The starting design is a nanobody that rests against a largely helical patch of its target, a DUF721 domain-containing protein from Bacteroidota.

Target sequence: MKRVNYIPVGELMKLFVKEYGLEPGLERTRIFNAWDKIVGQKYALMTTNKFFRDGKLFCSINSSAAKTQLFINREQIRKMINKELGEDLVTEIILK

Starting nanobody sequence: QVQLVESGGGLVQAGDSLRVSCAGSGFTFSTYITGWFRQAPGKEREFVASIPDEDFTNYADSVRGRFTISRDNAESMMYLQMNSLKPEDTAVYYCAAQEFQSVFQTDPEDYRYWGQGTQVTVSS

Predicted complex (target, then binder):
């Protein structure tokens, strides 16, 4: 009798990510994508660089007006990013 | 289909407070960004405030600190509490709705659905 044990695709992805040490890179990608989604295309295009380390999301903004608007809303944006991620990964947003 | 109806406008004195309301129907309120715009005579419709999520609010600089936007998704109602009103706040106030695209939907062109407007007049 043939018995085949199946691992769901999502579970297999988790095992693969863990085995090859890809978790930090995938986490950063999720965070950067959440930034782009939450702030929208206009502000995403003005974000010239993103960097994440130790709970801090660094975003370089190429417009002073955009930076001011994003700064006023930093805490609200942070909460929305973590809501999108489903976990509290981002503890601070730093605009450059 | 999608309908938005404003109410609560009126004539008030400078320094007074006024609360306008927007009732929505024909859509799931929690999946939409909703907001307030206003249009003074001879001017273009301008952004006042938006509430893309119950945890996110935006305000135009001219009203920040004086106006408060809020939303009741269960009752499909949006509100704008306007404190410390000035004559320059005189306008027709419109509620608007659009499917969520970002937390910074502040241009009138980003919104498909509009109410009929409610007049707010602030005398000096």
């Amino acid at each position: 009798m043939k018995r085949v044990n199946y691992i769901p695709v999502g579970e297999l992805m988790k095992l693969f990510v863990k085995e090859y040490g890809l978790e930090p890179g995938l986490e950063r990608t999720r965070i950067f994508n959440a930034w782009d989604k939450i702030v929208g295309q206009k502000y995403a295009l003005m974000t010239t660089n993103k960097f994440f380390r130790d709970g801090k999301l660094f975003c370089s903004i190429n417009s002073s007006a955009a930076k001011t608007q994003l700064f006023i809303n930093r805490e609200q944006i942070r909460k929305m990013i973590n809501k999108e991620l489903g976990e509290d990964l981002v503890t601070e947003i730093i605009l450059k | 289909q999608v309908q938005l109806v404003e109410s609560g406008g009126g004539l008030v004195q400078a320094g007074d407070s006024l609360r306008v309301s927007c009732a929505g129907s024909g859509f799931t309120f929690s999946t939409y960004i909703t907001g307030w715009f206003r249009q003074a005579p001879g001017k273009e419709r301008e952004f006042v405030a938006s509430i893309p999520d119950e945890d996110f609010t935006n305000y135009a600089d001219s009203v920040r600190g004086r106006f408060t936007i809020s939303r009741d998704n269960a009752e499909s109602m949006m509100y704008l509490q306007m404190n410390s009103l000035k004559p320059e706040d005189t306008a027709v106030y419109y509620c608007a709705a659009q499917e969520f695209q970002s937390v910074f939907q502040t241009d009138p062109e980003d919104y498909r659905y509009w109410g009929q407007g409610t007049q707010v007049t602030v005398s000096s």

Every structure here is predicted, and every verdict on binding is computed from those structures rather than measured. Residues are numbered sequentially along each chain, not by an antibody scheme.

The nanobody meets the target through two loops. In CDR2, Phe56 lies against the target's Asn73, Gln76, Ile77 and Met80, and Thr57 makes a backbone hydrogen bond to Gln76. Asp53 and Asp55 form salt bridges with the target's Lys83, and Asp53 also leans on Met80. In CDR3, Val103 shares a backbone-to-backbone hydrogen bond with the target's Ile38 and packs against Ile38 and Met80. Phe104 sits among the target's Val39, Tyr43, Gln69, Leu70, Asn73 and Ile77.

Each replacement is made in the nanobody, and each mutant is compared with its parent, the best design up to that point.

## Lysine at 101

True or false: would Gln101Lys boost the nanobody's predicted affinity for the target? True, predicted affinity goes up. This CDR3 residue only grazes the target's Lys37, whether it is glutamine or lysine, so the contacts do not explain the gain. The replacement adds a positive charge at the edge of the interface, with no salt bridge to show for it. The mutant becomes the parent.

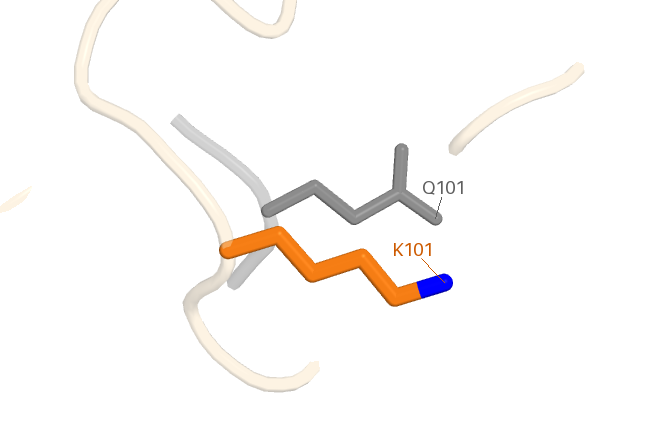
Gln101Lys, with the old side chain gray and the new one orange; target residues are blue in close-ups, but none is near enough to appear here. Only one of the repeated predictions is pictured each time, with dashes for its possible hydrogen bonds; the text goes by what most predictions agree on, which may be fewer bonds.

## Tyrosine at 55

Is the Asp55Tyr mutant worth pursuing for binding? No, it is predicted to bind far worse. In this parent, Asp55 of CDR2 lightly brushes the target's Gln76, Met80 and Lys83. With tyrosine, the model finds no reliable way to seat the nanobody. A large ring may fit poorly here, and it also removes a negative charge near Lys83. Asp55 stays.

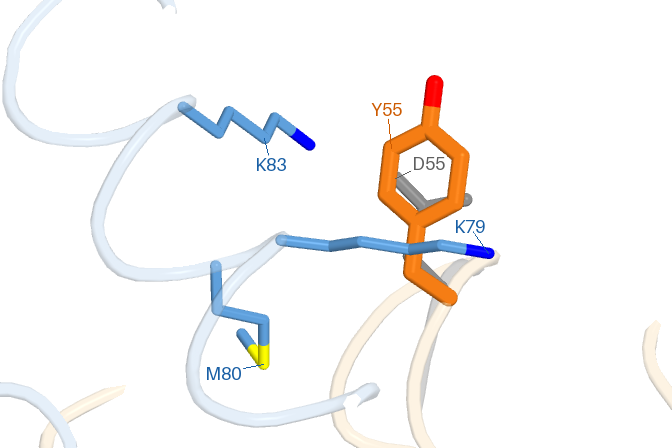
Asp55Tyr beside the target's Lys79, Met80 and Lys83.

## Arginine at 102

Is Ser102Arg expected to be a poorer binder than the parent? Yes, a much poorer one. The small CDR3 serine skims the target from Lys37 through Ile38 and Val39 to Gly40, whereas the mutant has no dependable placement. The likely trouble is room, since arginine brings a long side chain, and a positive charge, to a spot close to the target's chain and its Lys37. The replacement is dropped.

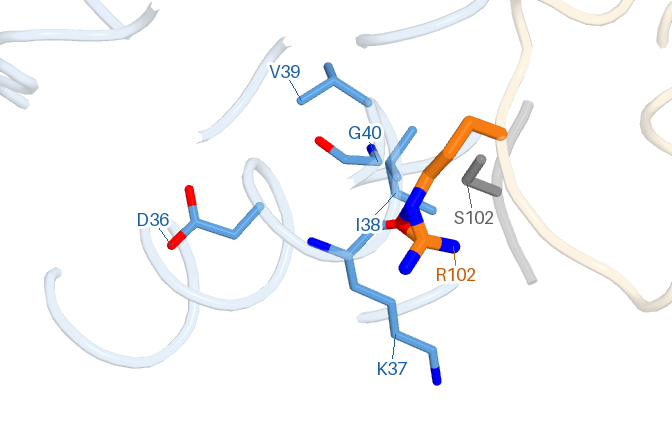
Ser102Arg with the target's Asp36, Lys37, Ile38, Val39 and Gly40.

## Isoleucine at 104

Would Phe104Ile raise affinity for the target? No, computed affinity falls steeply. The parent's CDR3 ring packs against the target's Val39, Tyr43, Leu70, Asn73 and Ile77, and without it the complex cannot be modelled with confidence. Isoleucine is also hydrophobic, but it is shorter and branches close to the backbone, so it probably cannot fill the same pocket. Phe104 is retained.

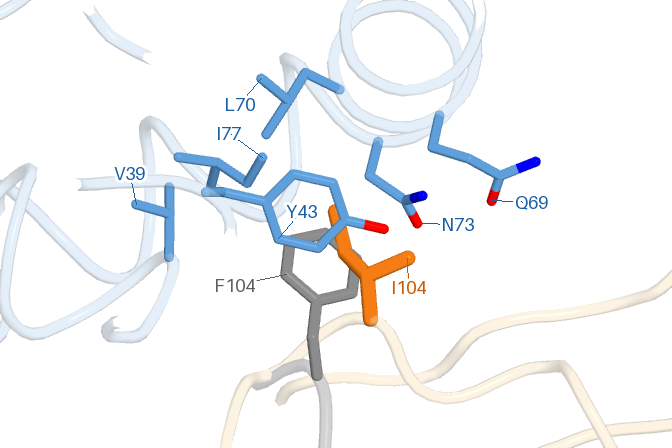
Phe104Ile among the target's Val39, Tyr43, Gln69, Leu70, Asn73 and Ile77.

## Asparagine at 56

Does Phe56Asn deserve a follow-up for binding? No, its predicted binding is far weaker. Phe56 in CDR2 covers the target's Asn73, Gln76, Ile77 and Met80, which lie along one face of a helix. The asparagine mutant has no convincing bound arrangement. A small polar amide is presumably a poor substitute for a ring that shields isoleucine and methionine from water. The parent keeps Phe56.

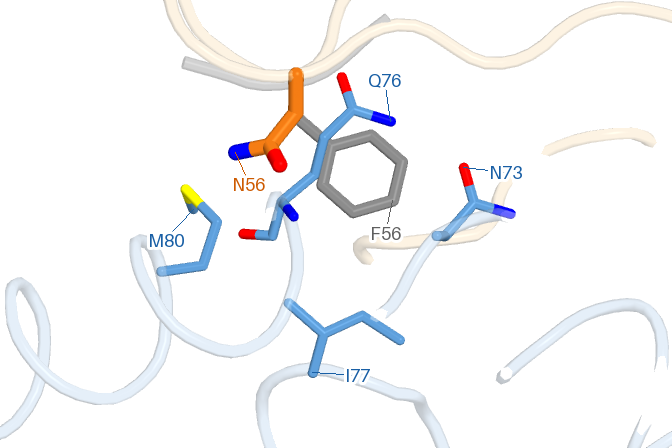
Phe56Asn laid onto the parent's pose, with the target's Asn73, Gln76, Ile77 and Met80.

## Tryptophan at 54

Does Glu54Trp make a poorer binder than the parent? Yes, a far poorer one in the prediction. In this parent, Glu54 of CDR2 forms a salt bridge with the target's Lys83. Tryptophan cannot make that pairing, and the mutant's position on the target becomes uncertain. The lost charge, the added bulk or both could be responsible. Glu54 stays.

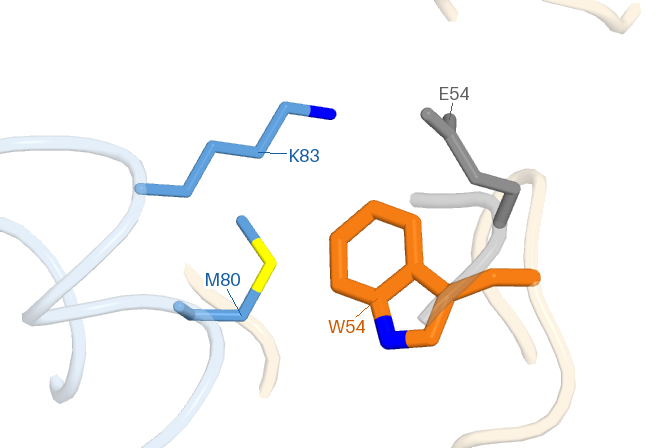
Glu54Trp next to the target's Met80 and Lys83.

## Arginine at 54

True or false: would Glu54Arg strengthen binding? False, predicted affinity goes down. The salt bridge to the target's Lys83 disappears, and arginine finds no lasting contact of its own. Charge repulsion is plausible, but tryptophan is neutral and does more harm, so size or shape probably matters too. The parent is unchanged.

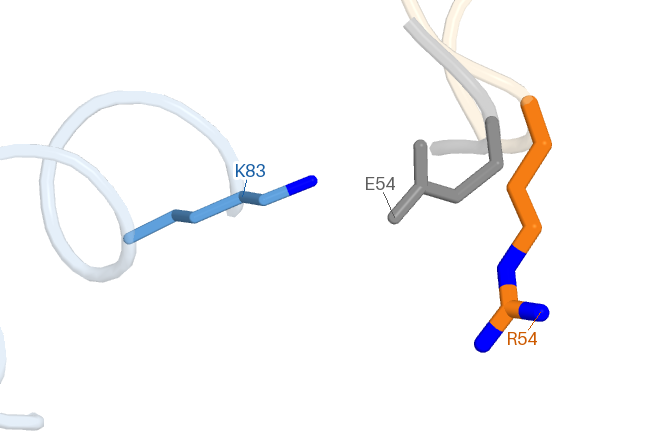
Glu54Arg near the target's Lys83.

## Glycine at 102

Is the Ser102Gly mutant worth pursuing? Yes, it is predicted to bind better. Glycine skims the target from Lys37 to Gly40 just as serine does, and the differences appear in its CDR3 neighbors. The nanobody's Phe100 now packs against the target's Lys37 and Ile38, while Phe104 gains Gln69 and lets go of Val39.

Glycine has no side chain and permits backbone angles that other residues resist, so it may let the loop settle more snugly. That reading also fits the poor result with arginine here. This mutant, carrying Lys101 and Gly102, is the new parent.

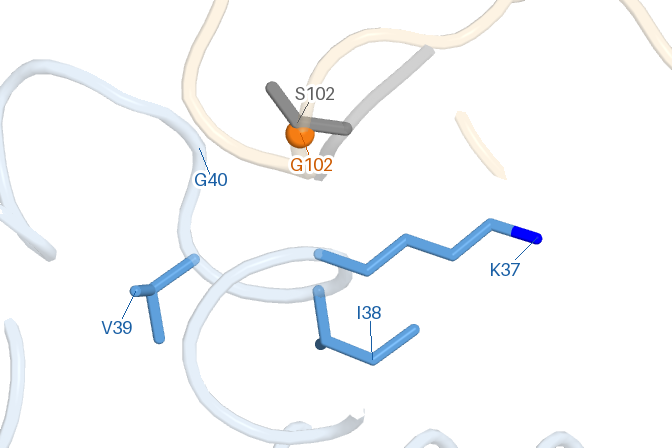
Ser102Gly alongside the target's Lys37, Ile38, Val39 and Gly40.

## Tyrosine at 103

Is Val103Tyr a poorer binder than the parent? Yes, it is modelled as much poorer. Val103 in CDR3 packs on the target's Ile38 and hydrogen-bonds to it backbone to backbone, whereas the tyrosine mutant yields no trustworthy complex. Tyrosine has the same backbone groups, but such a bond requires the chains to come very close, and a large ring probably holds them apart. Val103 remains.

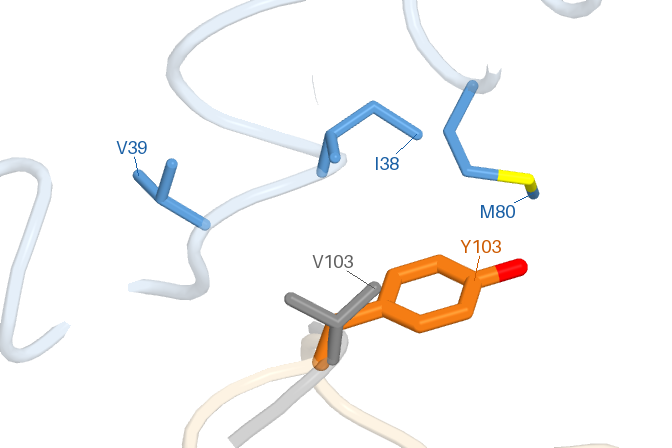
Val103Tyr with the target's Ile38, Val39 and Met80.

## Arginine at 101

Would Lys101Arg boost affinity? No, predicted affinity stays about level. Lysine lightly touches the target's Lys37, Gly40 and Gln41, and arginine touches only Gly40 and Gln41. The nanobody's Phe100 also loses its packing on Lys37, at no evident cost. The two long, positively charged side chains seem interchangeable at this edge, and the parent keeps Lys101.

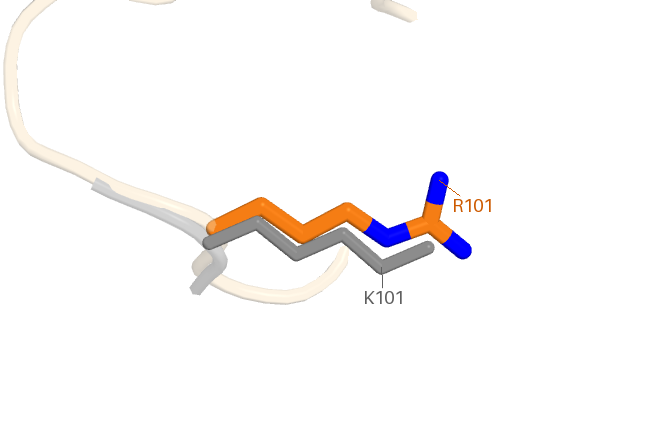
Lys101Arg, with no target residue close enough to be drawn.

## Tyrosine at 101

Is Lys101Tyr worth taking further? No, it is expected to bind worse. Tyrosine loses the light touch on the target's Lys37 and still brushes Gly40 and Gln41. Arginine does the same without penalty, so these contacts cannot account for the drop. Lysine fares better than both neutral residues, glutamine and tyrosine, which suggests that positive charge helps here. Lys101 stays.

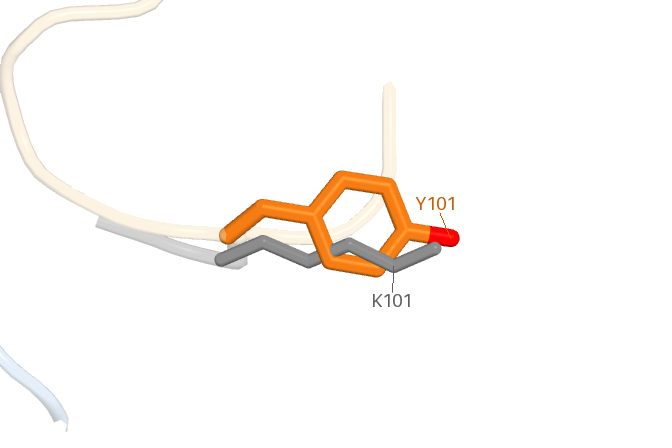
Lys101Tyr, with no target residue near enough to show.

## Methionine at 104

Is Phe104Met a poorer binder than the parent? No, the two are predicted to be roughly equivalent. Methionine keeps the ring's contacts with the target's Tyr43, Gln69, Leu70 and Asn73, and trades Ile77 for Val39. Elsewhere, the nanobody's Asp55 and Asp107 gain salt bridges to the target's Lys83 and Lys42, respectively, while Phe100 comes away from Ile38 and Met80.

A long, flexible hydrophobic chain can apparently fill this pocket much as a ring does. With no net gain, Phe104 stays.

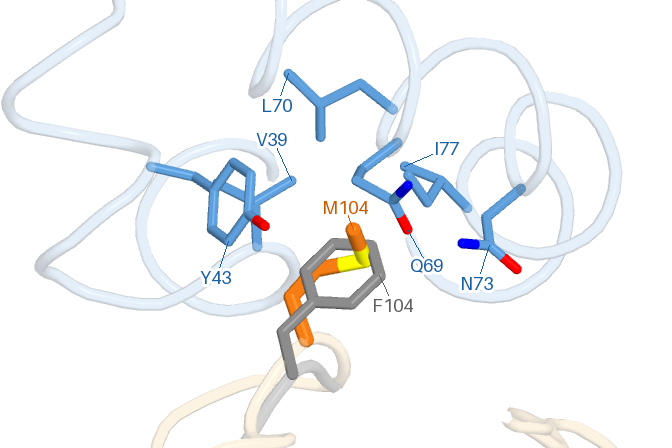
Phe104Met amid the target's Val39, Tyr43, Gln69, Leu70, Asn73 and Ile77.

## Isoleucine at 104, with Gly102 present

True or false: would Phe104Ile boost affinity in the present parent? False, computed affinity goes down. This time the mutant can be placed, and isoleucine keeps the target's Tyr43 and Leu70 but loses Gln69, Asn73 and Ile77. The nanobody's Phe100 also leaves the target's Met80.

The same Asp55 and Asp107 salt bridges appear as with methionine, yet they do not make up the loss. The comparison suggests that reach across the pocket matters more than these extra charge pairs. Phe104 is kept.

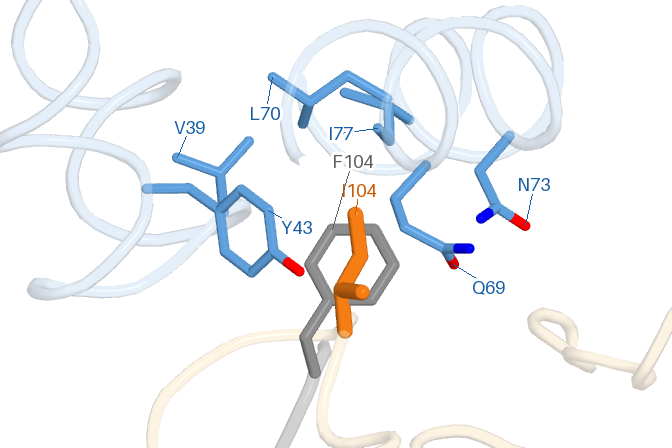
Phe104Ile in the Gly102 parent, with the target's Val39, Tyr43, Gln69, Leu70, Asn73 and Ile77.

## Replacements at 55, 100 and 102

Is a mutant combining Asp55Glu, Phe100Trp and Gly102Met worth pursuing? No, it is predicted to bind far worse. In the parent, Asp55 grazes the target's Gln76, Phe100 packs on Lys37, Ile38 and Met80, and Gly102 skims Lys37 through Gly40. The mutant has no credible docking arrangement.

Each replacement enlarges its residue, so crowding is a reasonable guess. Methionine at 102 is a suspect, given the result with arginine, but the blame cannot be assigned to any one change. None is carried forward.

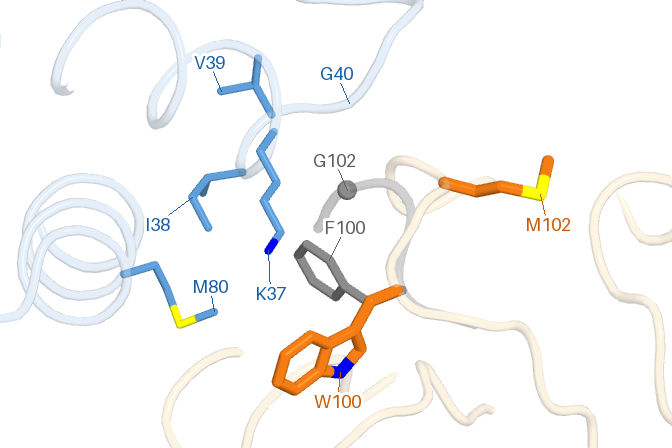
Phe100Trp and Gly102Met laid onto the parent's pose, with the target's Lys37, Ile38, Val39, Gly40 and Met80.

## Tyrosine at 100

Is Phe100Tyr a poorer binder than the parent? Yes, according to the prediction. Tyrosine in this CDR3 position hydrogen-bonds to the backbone of the target's Lys37 and Ile38 and still packs on Lys37, but gives up the packing on Ile38 and Met80. Elsewhere, the nanobody's Asp55 pairs with the target's Lys83, and Phe104 regains Val39.

New hydrogen bonds need not be a net benefit, because the groups involved must first give up their bonds to water. Here they apparently do not repay the lost hydrophobic contact, and Phe100 stays.

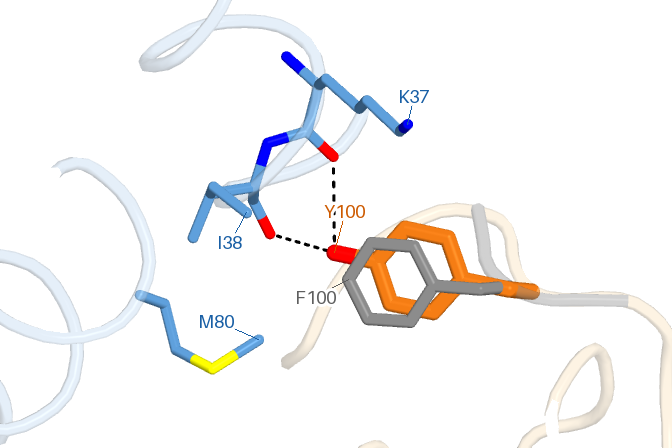
Phe100Tyr against the target's Lys37, Ile38 and Met80.

## Replacements at 33, 54 and 106

Would Ile33Val, Glu54Pro and Thr106Leu together raise affinity? Yes, predicted affinity goes up. Position 33 in CDR1 makes no stable contact with the target before or after. Neither does position 54 in CDR2, since Glu54 no longer holds its salt bridge in this parent. In CDR3, Thr106 has no steady contact, and leucine just reaches the target's Gln69.

These contacts explain little. Proline may stiffen CDR2, and leucine may add a little hydrophobic cover, but no replacement can be credited alone. The result does show that position 54 need not be acidic in this setting. All three are kept.

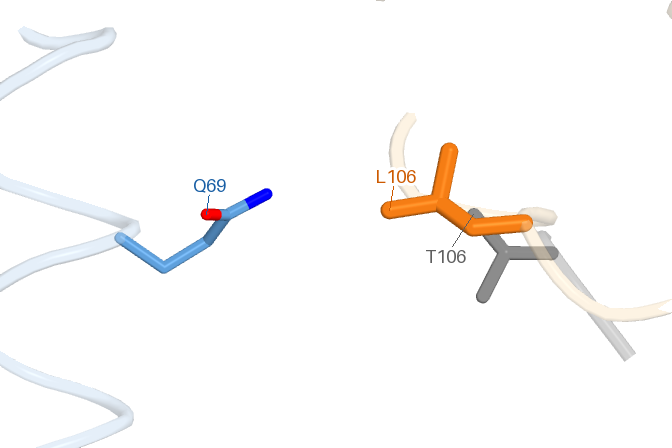
Thr106Leu beside the target's Gln69.

## What this target wants

That mutant is the best design overall, carrying Ile33Val, Glu54Pro, Gln101Lys, Ser102Gly and Thr106Leu. It is predicted to bind far better than the starting nanobody, and its interface is modelled with confidence.

Final nanobody sequence: QVQLVESGGGLVQAGDSLRVSCAGSGFTFSTYVTGWFRQAPGKEREFVASIPDPDFTNYADSVRGRFTISRDNAESMMYLQMNSLKPEDTAVYYCAAQEFKGVFQLDPEDYRYWGQGTQVTVSS

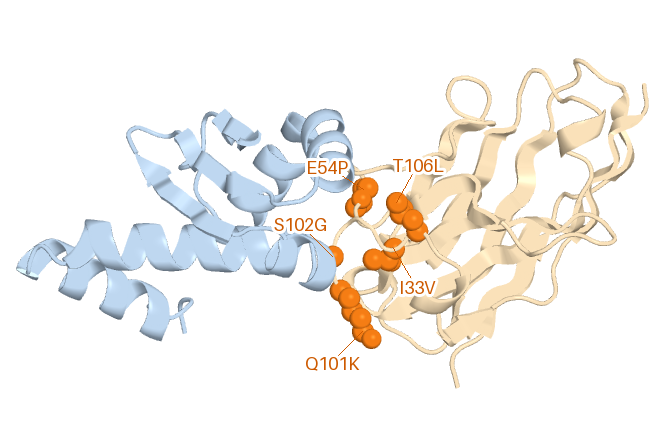
The whole final complex, with the target pale blue, the nanobody pale orange and the side chains that differ from the start as orange spheres.

The predictions favor a hydrophobic core built from the nanobody's Phe56, Phe100, Val103 and Phe104. Phe56 covers the target's helix from Asn73 to Met80, and plain phenylalanine at 100 suits Lys37, Ile38 and Met80. Position 104 needs a nonpolar side chain with enough reach, phenylalanine or methionine, for the pocket around the target's Tyr43, Gln69, Leu70 and Asn73.

Where CDR3 runs close to the target's Ile38, the models prefer small residues: glycine at 102 and valine at 103, with its backbone hydrogen bond. At the rim they favor lysine or arginine at 101. The best design also retains the salt bridge from Asp53 to the target's Lys83 and the backbone hydrogen bond from Thr57 to Gln76, although neither nanobody residue is tested by replacement.

The predictions argue against bulky residues at 54, 55, 102 and 103, a small polar residue at 56, tyrosine at 100 or 101, and isoleucine at 104. Above all, they favor close hydrophobic packing, which added salt bridges and hydrogen bonds do not appear to replace.